Client: The target is the conjugative transfer protein MobI(A/C) from Gammaproteobacteria: MLAVEAQQEADMYWASHNLAREDASEDEQGRIGTRVRIVGKVSLSAEWYRNRFVSAAPNEKKLVFSTYIKKGKNLKYSMTNFKNEPQWARELIEQVESRYVMFRKRAAAISKVRRALCEYEKLLNRTHSDEV

The starting nanobody is: ELQLVESGGGLVQAGGSLTVSCAASGRTSDILGMGWSRQAPGKERELVAGIAAFGVTLYADTVKGRFTISRDNAKNTLYLQMNSLKPEDTAMYYCAAALYIGPGANKIYWGQGTQVTVSG

Predicted complex (target, then binder):
């Protein structure tokens, strides 16, 4: 459920991004992508990446190289990662990232509760095993 | 599929106001966001305003404070309220929508446009 809500944010990012980019001039093109993944079956990862377009030959489709943007240990990506993006893209990224921060907070809280329950169940099982 | 029909264009005196509308029909439940773009004669098409399903809005700097984008989800209709119109706002105004086709993926659909002419 949390992953579904986060994926909906990513889908809205791409809709807004693509609408704006459709008419952007070459120097106003947005180069930032986003995605949501589940890592280790339970861990939410809401990520930002930078696309670099490289010309292979005249009149051919450009090659795309994507580079992961490092978040570090903070819940929020530093907005300095996006300082070279056009204004429309920076505004969009900031709004979506603010929602991602809330999802990351919720995911961290759920993980903490899940770990506590797991520790408690281990204590219960160990007590039963010791008695038998 | 998705159909977009603009209306409400016309001739307006400079300083006046006009509302253009875009009615969406078909796969409207899959719309992730909508927007207005415009094209003046001899110029490239440019973004005017956009609105996502969550209500996030974007505006071109040239229209901020004068234009307001809104959407009636019940009627599947997009609006652009244009105030303090200038001759340089004269253009064909196009409605666009981004339609969901999968996780992280969308397709852009365009209307046929409505002409706005600002005289004066």
């Amino acid at each position: 459920m949390l992953a579904v809500e986060a994926q909906q944010e990513a889908d809205m990012y791409w809709a807004s991004h693509n609408l704006a980019r459709e008419d952007a001039s070459e120097d106003e093109q947005g180069r930032i992508g986003t995605r949501v993944r589940i890592v280790g079956k339970v861990s939410l990862s809401a990520e930002w990446y930078r696309n670099r377009f490289v010309s292979a030959a005249p009149n051919e489709k450009k090659l795309v190289f994507s580079t992961y943007i490092k978040k570090g240990k903070n819940l929020k990506y530093s907005m300095t990662n996006f300082k070279n993006e056009p204004q429309w893209a920076r505004e969009l990224i900031e709004q979506v990232e603010s929602r991602y921060v809330m999802f990351r907070k919720r995911a961290a809280a759920i993980s903490k509760v899940r770990r506590a329950l797991c520790e408690y169940e281990k204590l219960l099982n160990r007590t039963h095993s010791d008695e038998v | 599929e998705l159909q977009l029909v603009e209306s409400g264009g016309g001739l307006v005196q400079a300083g006046g106001s006009l509302t253009v509308s875009c009615a969406a029909s078909g796969r409207t439940s899959d719309i992730l966001g909508m927007g207005w773009s415009r094209q003046a004669p001899g110029k490239e098409r440019e973004l005017v305003a956009g609105i996502a399903a969550f209500g996030v809005t974007l505006y071109a700097d040239t229209v901020k404070g004068r234009f307001t984008i809104s959407r009636d989800n019940a009627k599947n209709t997009l609006y652009l309220q244009m105030n303090s119109l200038k001759p340089e706002d004269t253009a064909m105004y196009y409605c666009a929508a981004a339609l969901y086709i999968g996780p992280g993926a969308n397709k852009i659909y365009w209307g046929q446009g409505t002409q706005v002419t600002v005289s004066g």

Consultant: Every structure and binding outcome here comes from prediction, not measurement.

Client: Numbering each chain sequentially, the first mutation is Asn106Gly in the binder's CDR3. Asn106 hydrogen-bonds to the target's Trp14 backbone and to Asn18, which it also rests against. What happens?

Consultant: Predicted affinity falls, and the variant has no reliable placement on the target. Glycine probably gives up the side-chain hydrogen bonds that anchor this loop.

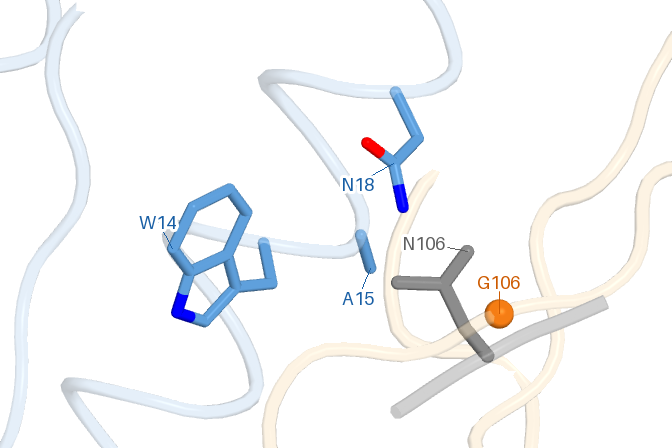
Asn106Gly near target Trp14, Ala15 and Asn18, with the old side chain gray, the new orange and target residues blue. Each close-up shows one of several predicted models, with close polar atoms joined by dashes; some don't hold up in repeat predictions, and the text doesn't count them.

Client: Gly33 in CDR1 only grazes the target's Ala15 and Leu19. What about Gly33Lys?

Consultant: It is expected to hurt. The binding arrangement is uncertain, but a long, charged side chain may not fit against this nonpolar patch.

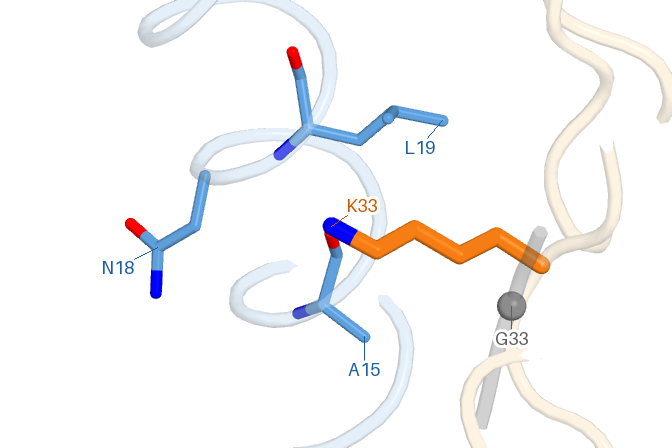
Gly33Lys beside target Ala15, Asn18 and Leu19.

Client: And Tyr100Asn in CDR3, where the tyrosine brushes the target's Asp11?

Consultant: That variant is inferior by the score, with no dependable model of the complex. So faint a contact does not explain the loss.

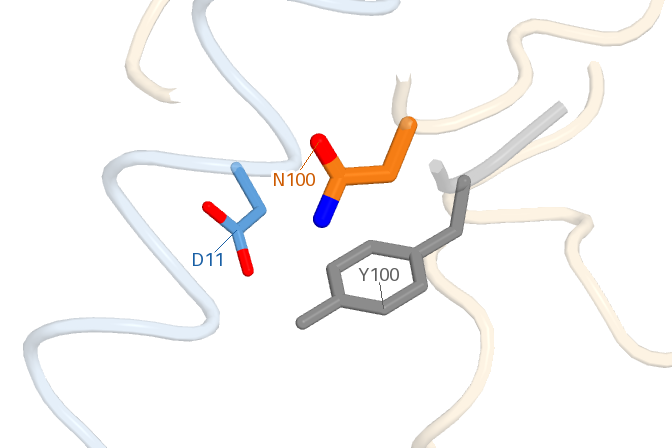
Tyr100Asn beside target Asp11.

Client: Ile108 in CDR3 lies against the target's Asn18, Leu19 and Glu22. How does Ile108Leu fare?

Consultant: It is computed to be unfavorable, and its contacts cannot be assigned with confidence. Leucine keeps the size and nonpolar character but branches differently, so shape probably matters here.

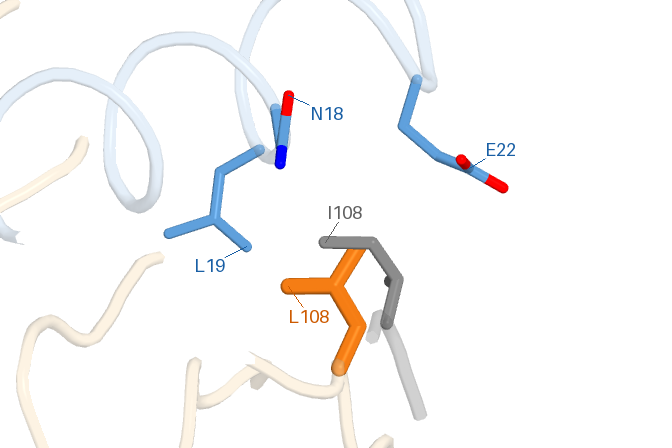
Ile108Leu with target Asn18, Leu19 and Glu22.

Client: Back at the binder's Tyr100, at the edge of target Asp11, what does Tyr100Phe do?

Consultant: Predicted affinity falls, and no trustworthy placement emerges. Since neither asparagine nor phenylalanine substitutes, the ring and hydroxyl may be needed together.

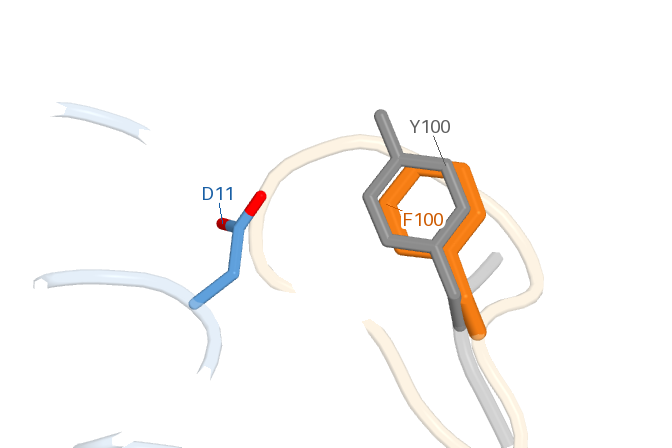
Tyr100Phe beside target Asp11.

Client: Gly104 in CDR3 hydrogen-bonds through its backbone to the target's Asp11. What about Gly104Leu?

Consultant: It is predicted to be harmful, so the starting design remains the parent sequence. The complex is uncertain, but leucine may crowd the target helix or resist a backbone shape that glycine adopts easily.

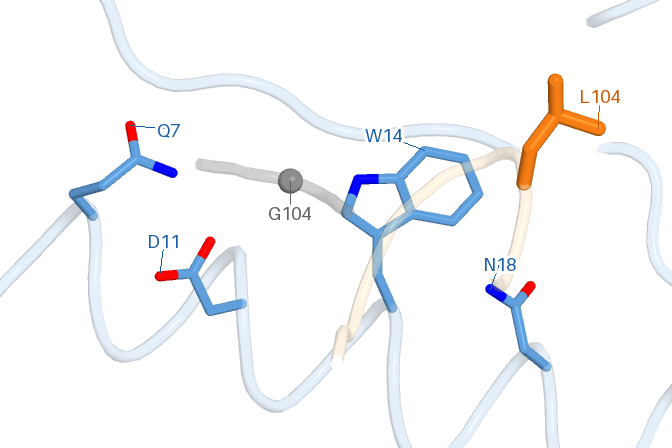
Gly104Leu laid onto the earlier design's pose, with target Gln7, Asp11, Trp14 and Asn18.

Client: Ala53 in CDR2 sits against the target's Met12. How does Ala53Lys compare?

Consultant: Predicted affinity rises, and this variant becomes the parent sequence. Lys53 still meets Met12, plausibly through its nonpolar stem. Elsewhere, binder Leu47 gains a backbone hydrogen bond to target Asp23, while binder Phe54 loses contact with target Glu9. The benefit may come from a small shift in how the nanobody sits.

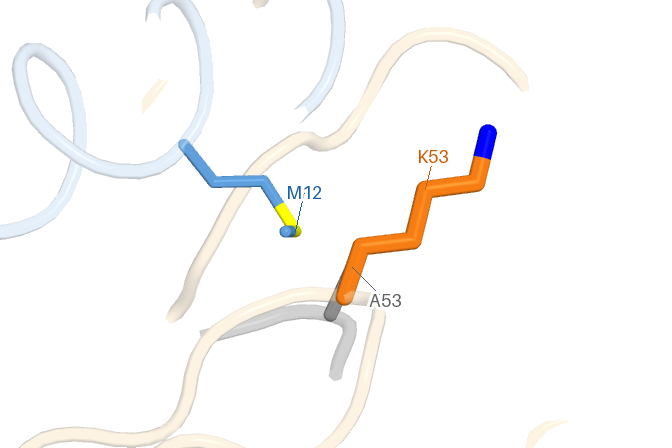
Ala53Lys beside target Met12.

Client: What about Gly33Ala, at the binder glycine that just reaches target Ala15 and Leu19?

Consultant: It is computed to be favorable and is carried forward. Ala33 settles against target Ala15, as does binder Asn106. A methyl group seems to fill a gap too small for lysine.

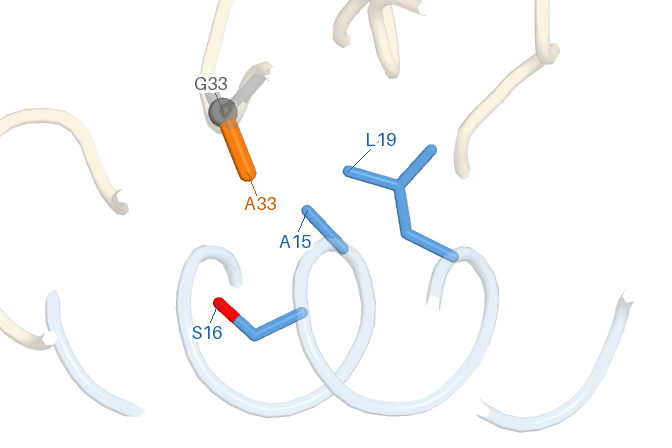
Gly33Ala with target Ala15, Ser16 and Leu19.

Client: Ile108Asn replaces the binder isoleucine resting on target Asn18, Leu19 and Glu22. What follows?

Consultant: Predicted affinity falls sharply, leaving no credible binding arrangement. Asparagine likely sacrifices nonpolar contact as well as shape, whereas leucine changes mainly the shape.

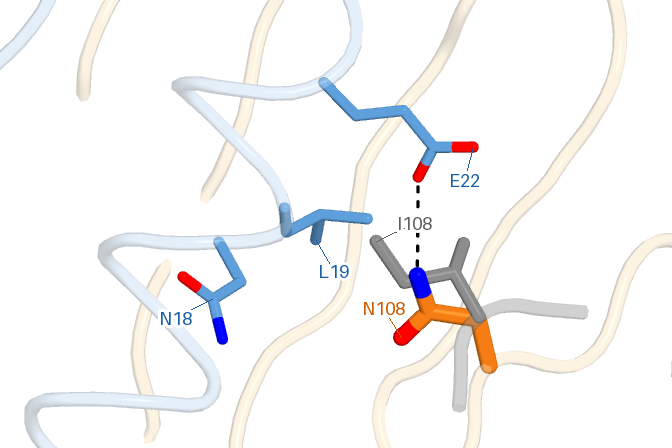
Ile108Asn with target Asn18, Leu19 and Glu22.

Client: Thr57 in CDR2 makes a backbone hydrogen bond to the target's Gln95. And Thr57Ser?

Consultant: It is predicted to be harmless but no improvement, so threonine stays. Ser57 only skims Gln95, and the bond from binder Leu47 to target Asp23 disappears, suggesting that neither backbone bond is decisive.

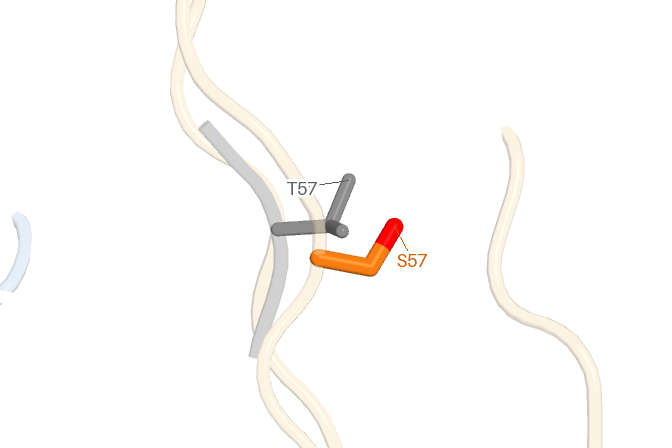
Thr57Ser, with no target residue close enough to be drawn.

Client: Phe54 in CDR2 leans on the target's Met12. What does Phe54Asn do?

Consultant: It is far superior by the score and joins the parent sequence. Asn54 keeps the Met12 contact, lies against target Arg99 and hydrogen-bonds to target Glu9, although binder Ala52 eases off Met12. A compact polar amide probably suits these charged neighbors better than an aromatic ring.

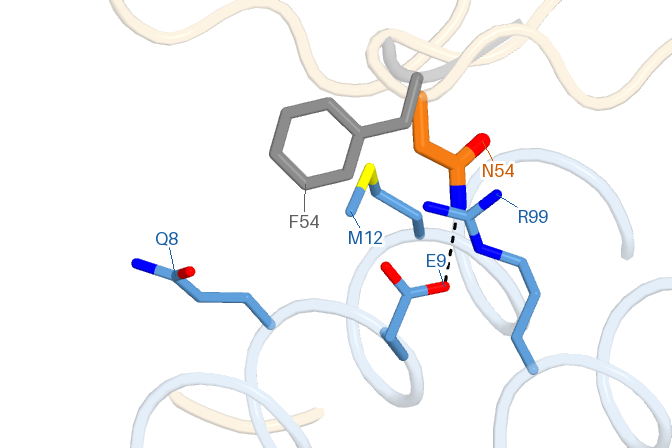
Phe54Asn among target Gln8, Glu9, Met12 and Arg99.

Client: The binder's Ala52 now has only marginal contact with target Met12 and Ser16. What about Ala52Ser?

Consultant: Predicted affinity is about the same, and alanine is retained. Serine touches those residues just as lightly, its hydroxyl apparently finding no useful partner.

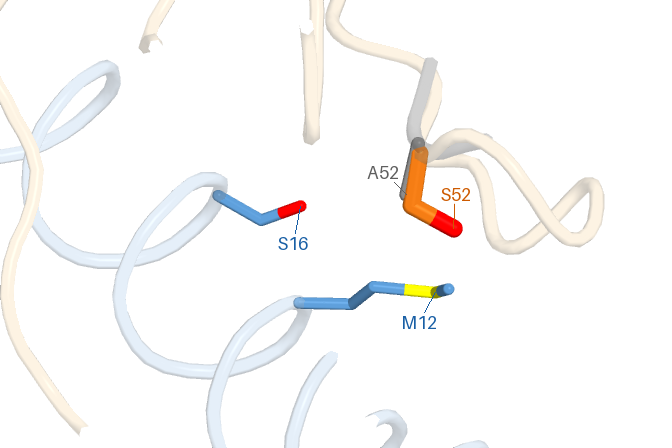
Ala52Ser beside target Met12 and Ser16.

Client: How does Gly104Pro fare, where the binder's backbone bonds to target Asp11?

Consultant: It is expected to hurt. Pro104 contacts target Trp14 and makes a backbone hydrogen bond to target Asn18 instead of Asp11. Binder Asn106 loses its bond to the Trp14 backbone, and binder Leu32 leaves target Met12. As with leucine, the loop may need glycine's small size or backbone freedom.

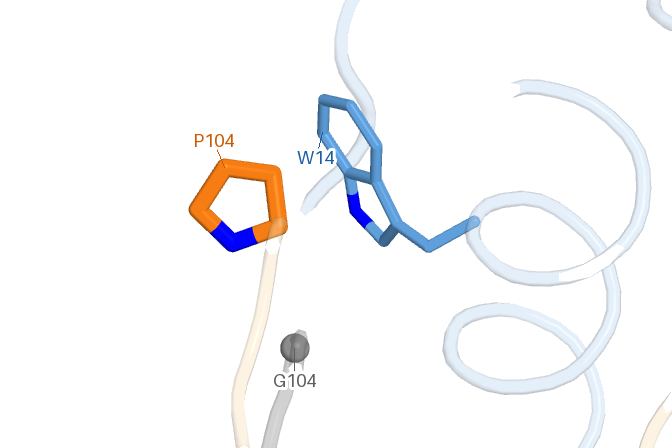
Gly104Pro near target Trp14, with the old binder laid onto the new pose.

Client: The binder's Asn54 bonds to target Glu9 and rests on Met12 and Arg99. What about Asn54Arg?

Consultant: It is computed to be unfavorable, so asparagine stays. Arg54 forms a salt bridge with Glu9 but brings positive charge close to Arg99. Target Met12 also regains binder Ala52 and loses binder Leu32. Repulsion and bulk probably outweigh the salt bridge.

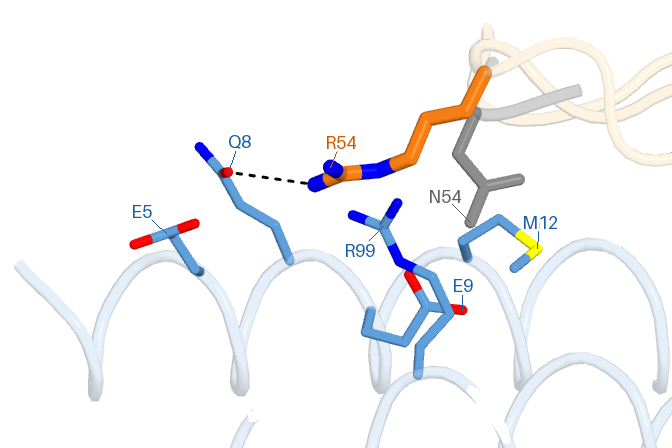
Asn54Arg among target Glu5, Gln8, Glu9, Met12 and Arg99.

Client: Leu32 in CDR1 covers the target's Asp11, Met12 and Ala15. How does Leu32Phe compare?

Consultant: It is roughly level by the score and is not adopted. Phe32 keeps Asp11 and Met12 but not Ala15. Binder Lys53 gains contact with Met12, and binder Gly104 switches its backbone bond from Asp11 to target Asn18. Binder Asn106 loses its bond to target Trp14, and binder Ile108 leaves Asn18. Gains and losses seem to cancel.

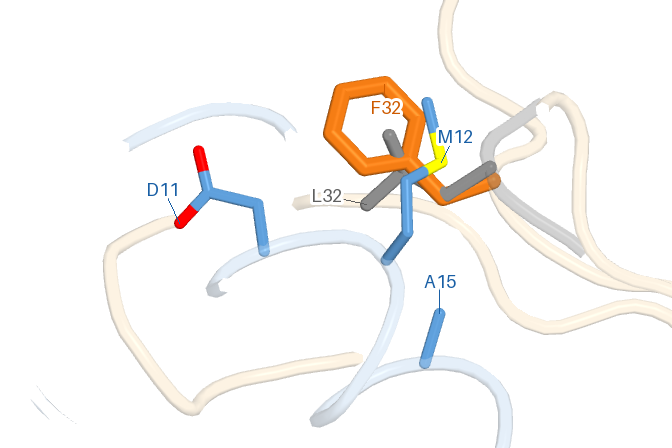
Leu32Phe with target Asp11, Met12 and Ala15.

Client: And Tyr59Ser in CDR2, where the tyrosine skirts the target's Gln87 and Glu91?

Consultant: It is predicted to be neutral, and the parent sequence keeps tyrosine. Serine is similarly peripheral, so the ring probably contributes little to the interface.

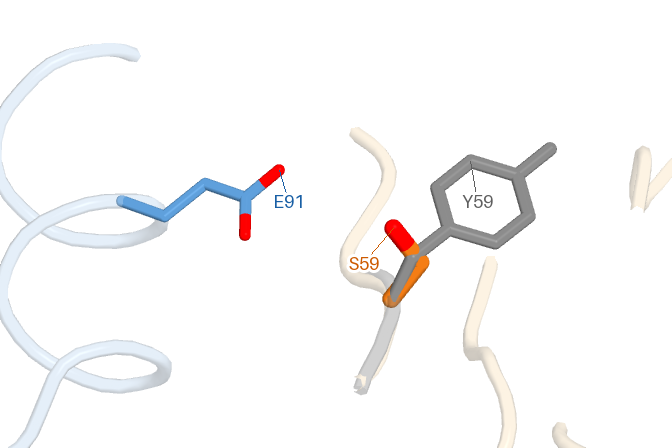
Tyr59Ser beside target Glu91.

Client: What does Ala52Glu do, at the binder alanine lightly touching target Met12 and Ser16?

Consultant: Predicted affinity falls steeply, and the nanobody cannot be placed reliably. With serine tolerated, the likely problem is forcing a larger, charged group into a tight space.

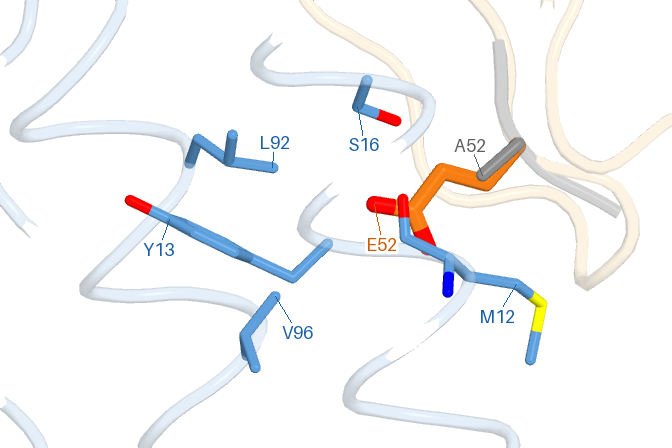
Ala52Glu laid onto the earlier design's pose, with target Met12, Tyr13, Ser16, Leu92 and Val96.

Client: Ala98 in CDR3 nestles against the target's Ala15 and Leu19. What about Ala98Lys?

Consultant: It is predicted to be very harmful, with no convincing complex. As at binder position 33, lysine probably brings too much bulk and charge to this nonpolar patch.

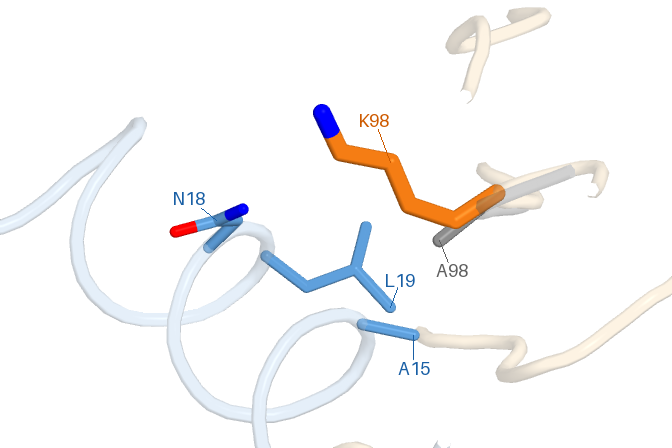
Ala98Lys with target Ala15, Asn18 and Leu19.

Client: Which variant comes out best overall?

Consultant: The one combining Gly33Ala, Ala53Lys and Phe54Asn is far superior to the start by the score, and its interface is confidently predicted: ELQLVESGGGLVQAGGSLTVSCAASGRTSDILAMGWSRQAPGKERELVAGIAKNGVTLYADTVKGRFTISRDNAKNTLYLQMNSLKPEDTAMYYCAAALYIGPGANKIYWGQGTQVTVSG

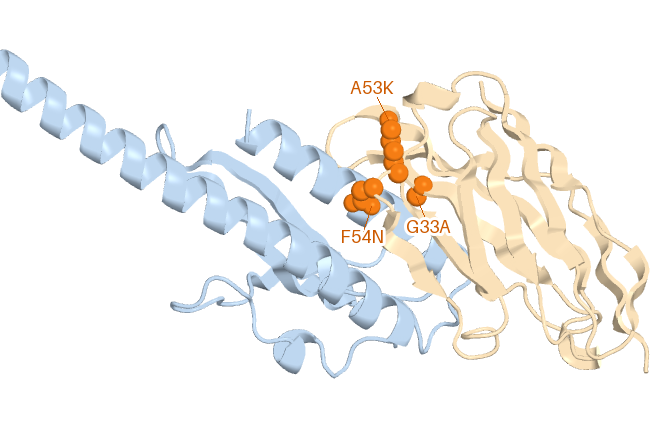
The whole final complex, with the target pale blue, the binder pale orange and side chains that differ from the start as orange spheres.

Client: What does this target want from a binder?

Consultant: The predictions favor a close fit along the target helix from Glu9 to Asp23. Around its Ala15 and Leu19, that means alanine at binder positions 33 and 98 and isoleucine at 108. Near its Met12, they favor leucine or phenylalanine at 32, a small residue at 52, lysine over alanine at 53, and neutral, polar asparagine at 54, beside target Glu9 and Arg99. In CDR3, they prefer keeping Tyr100, Gly104 and the hydrogen-bonding Asn106.

The modelled framework also takes part, though no variant probes it: binder Ser37 and Arg45 meet target Asp23, Trp110 meets target Glu22, and Lys64 pairs with target Glu91. Binder positions 57 and 59 tolerate serine. The predictions argue against long, charged side chains at 33, 52 and 98, positive charge at 54, and even conservative swaps at 100 and 108.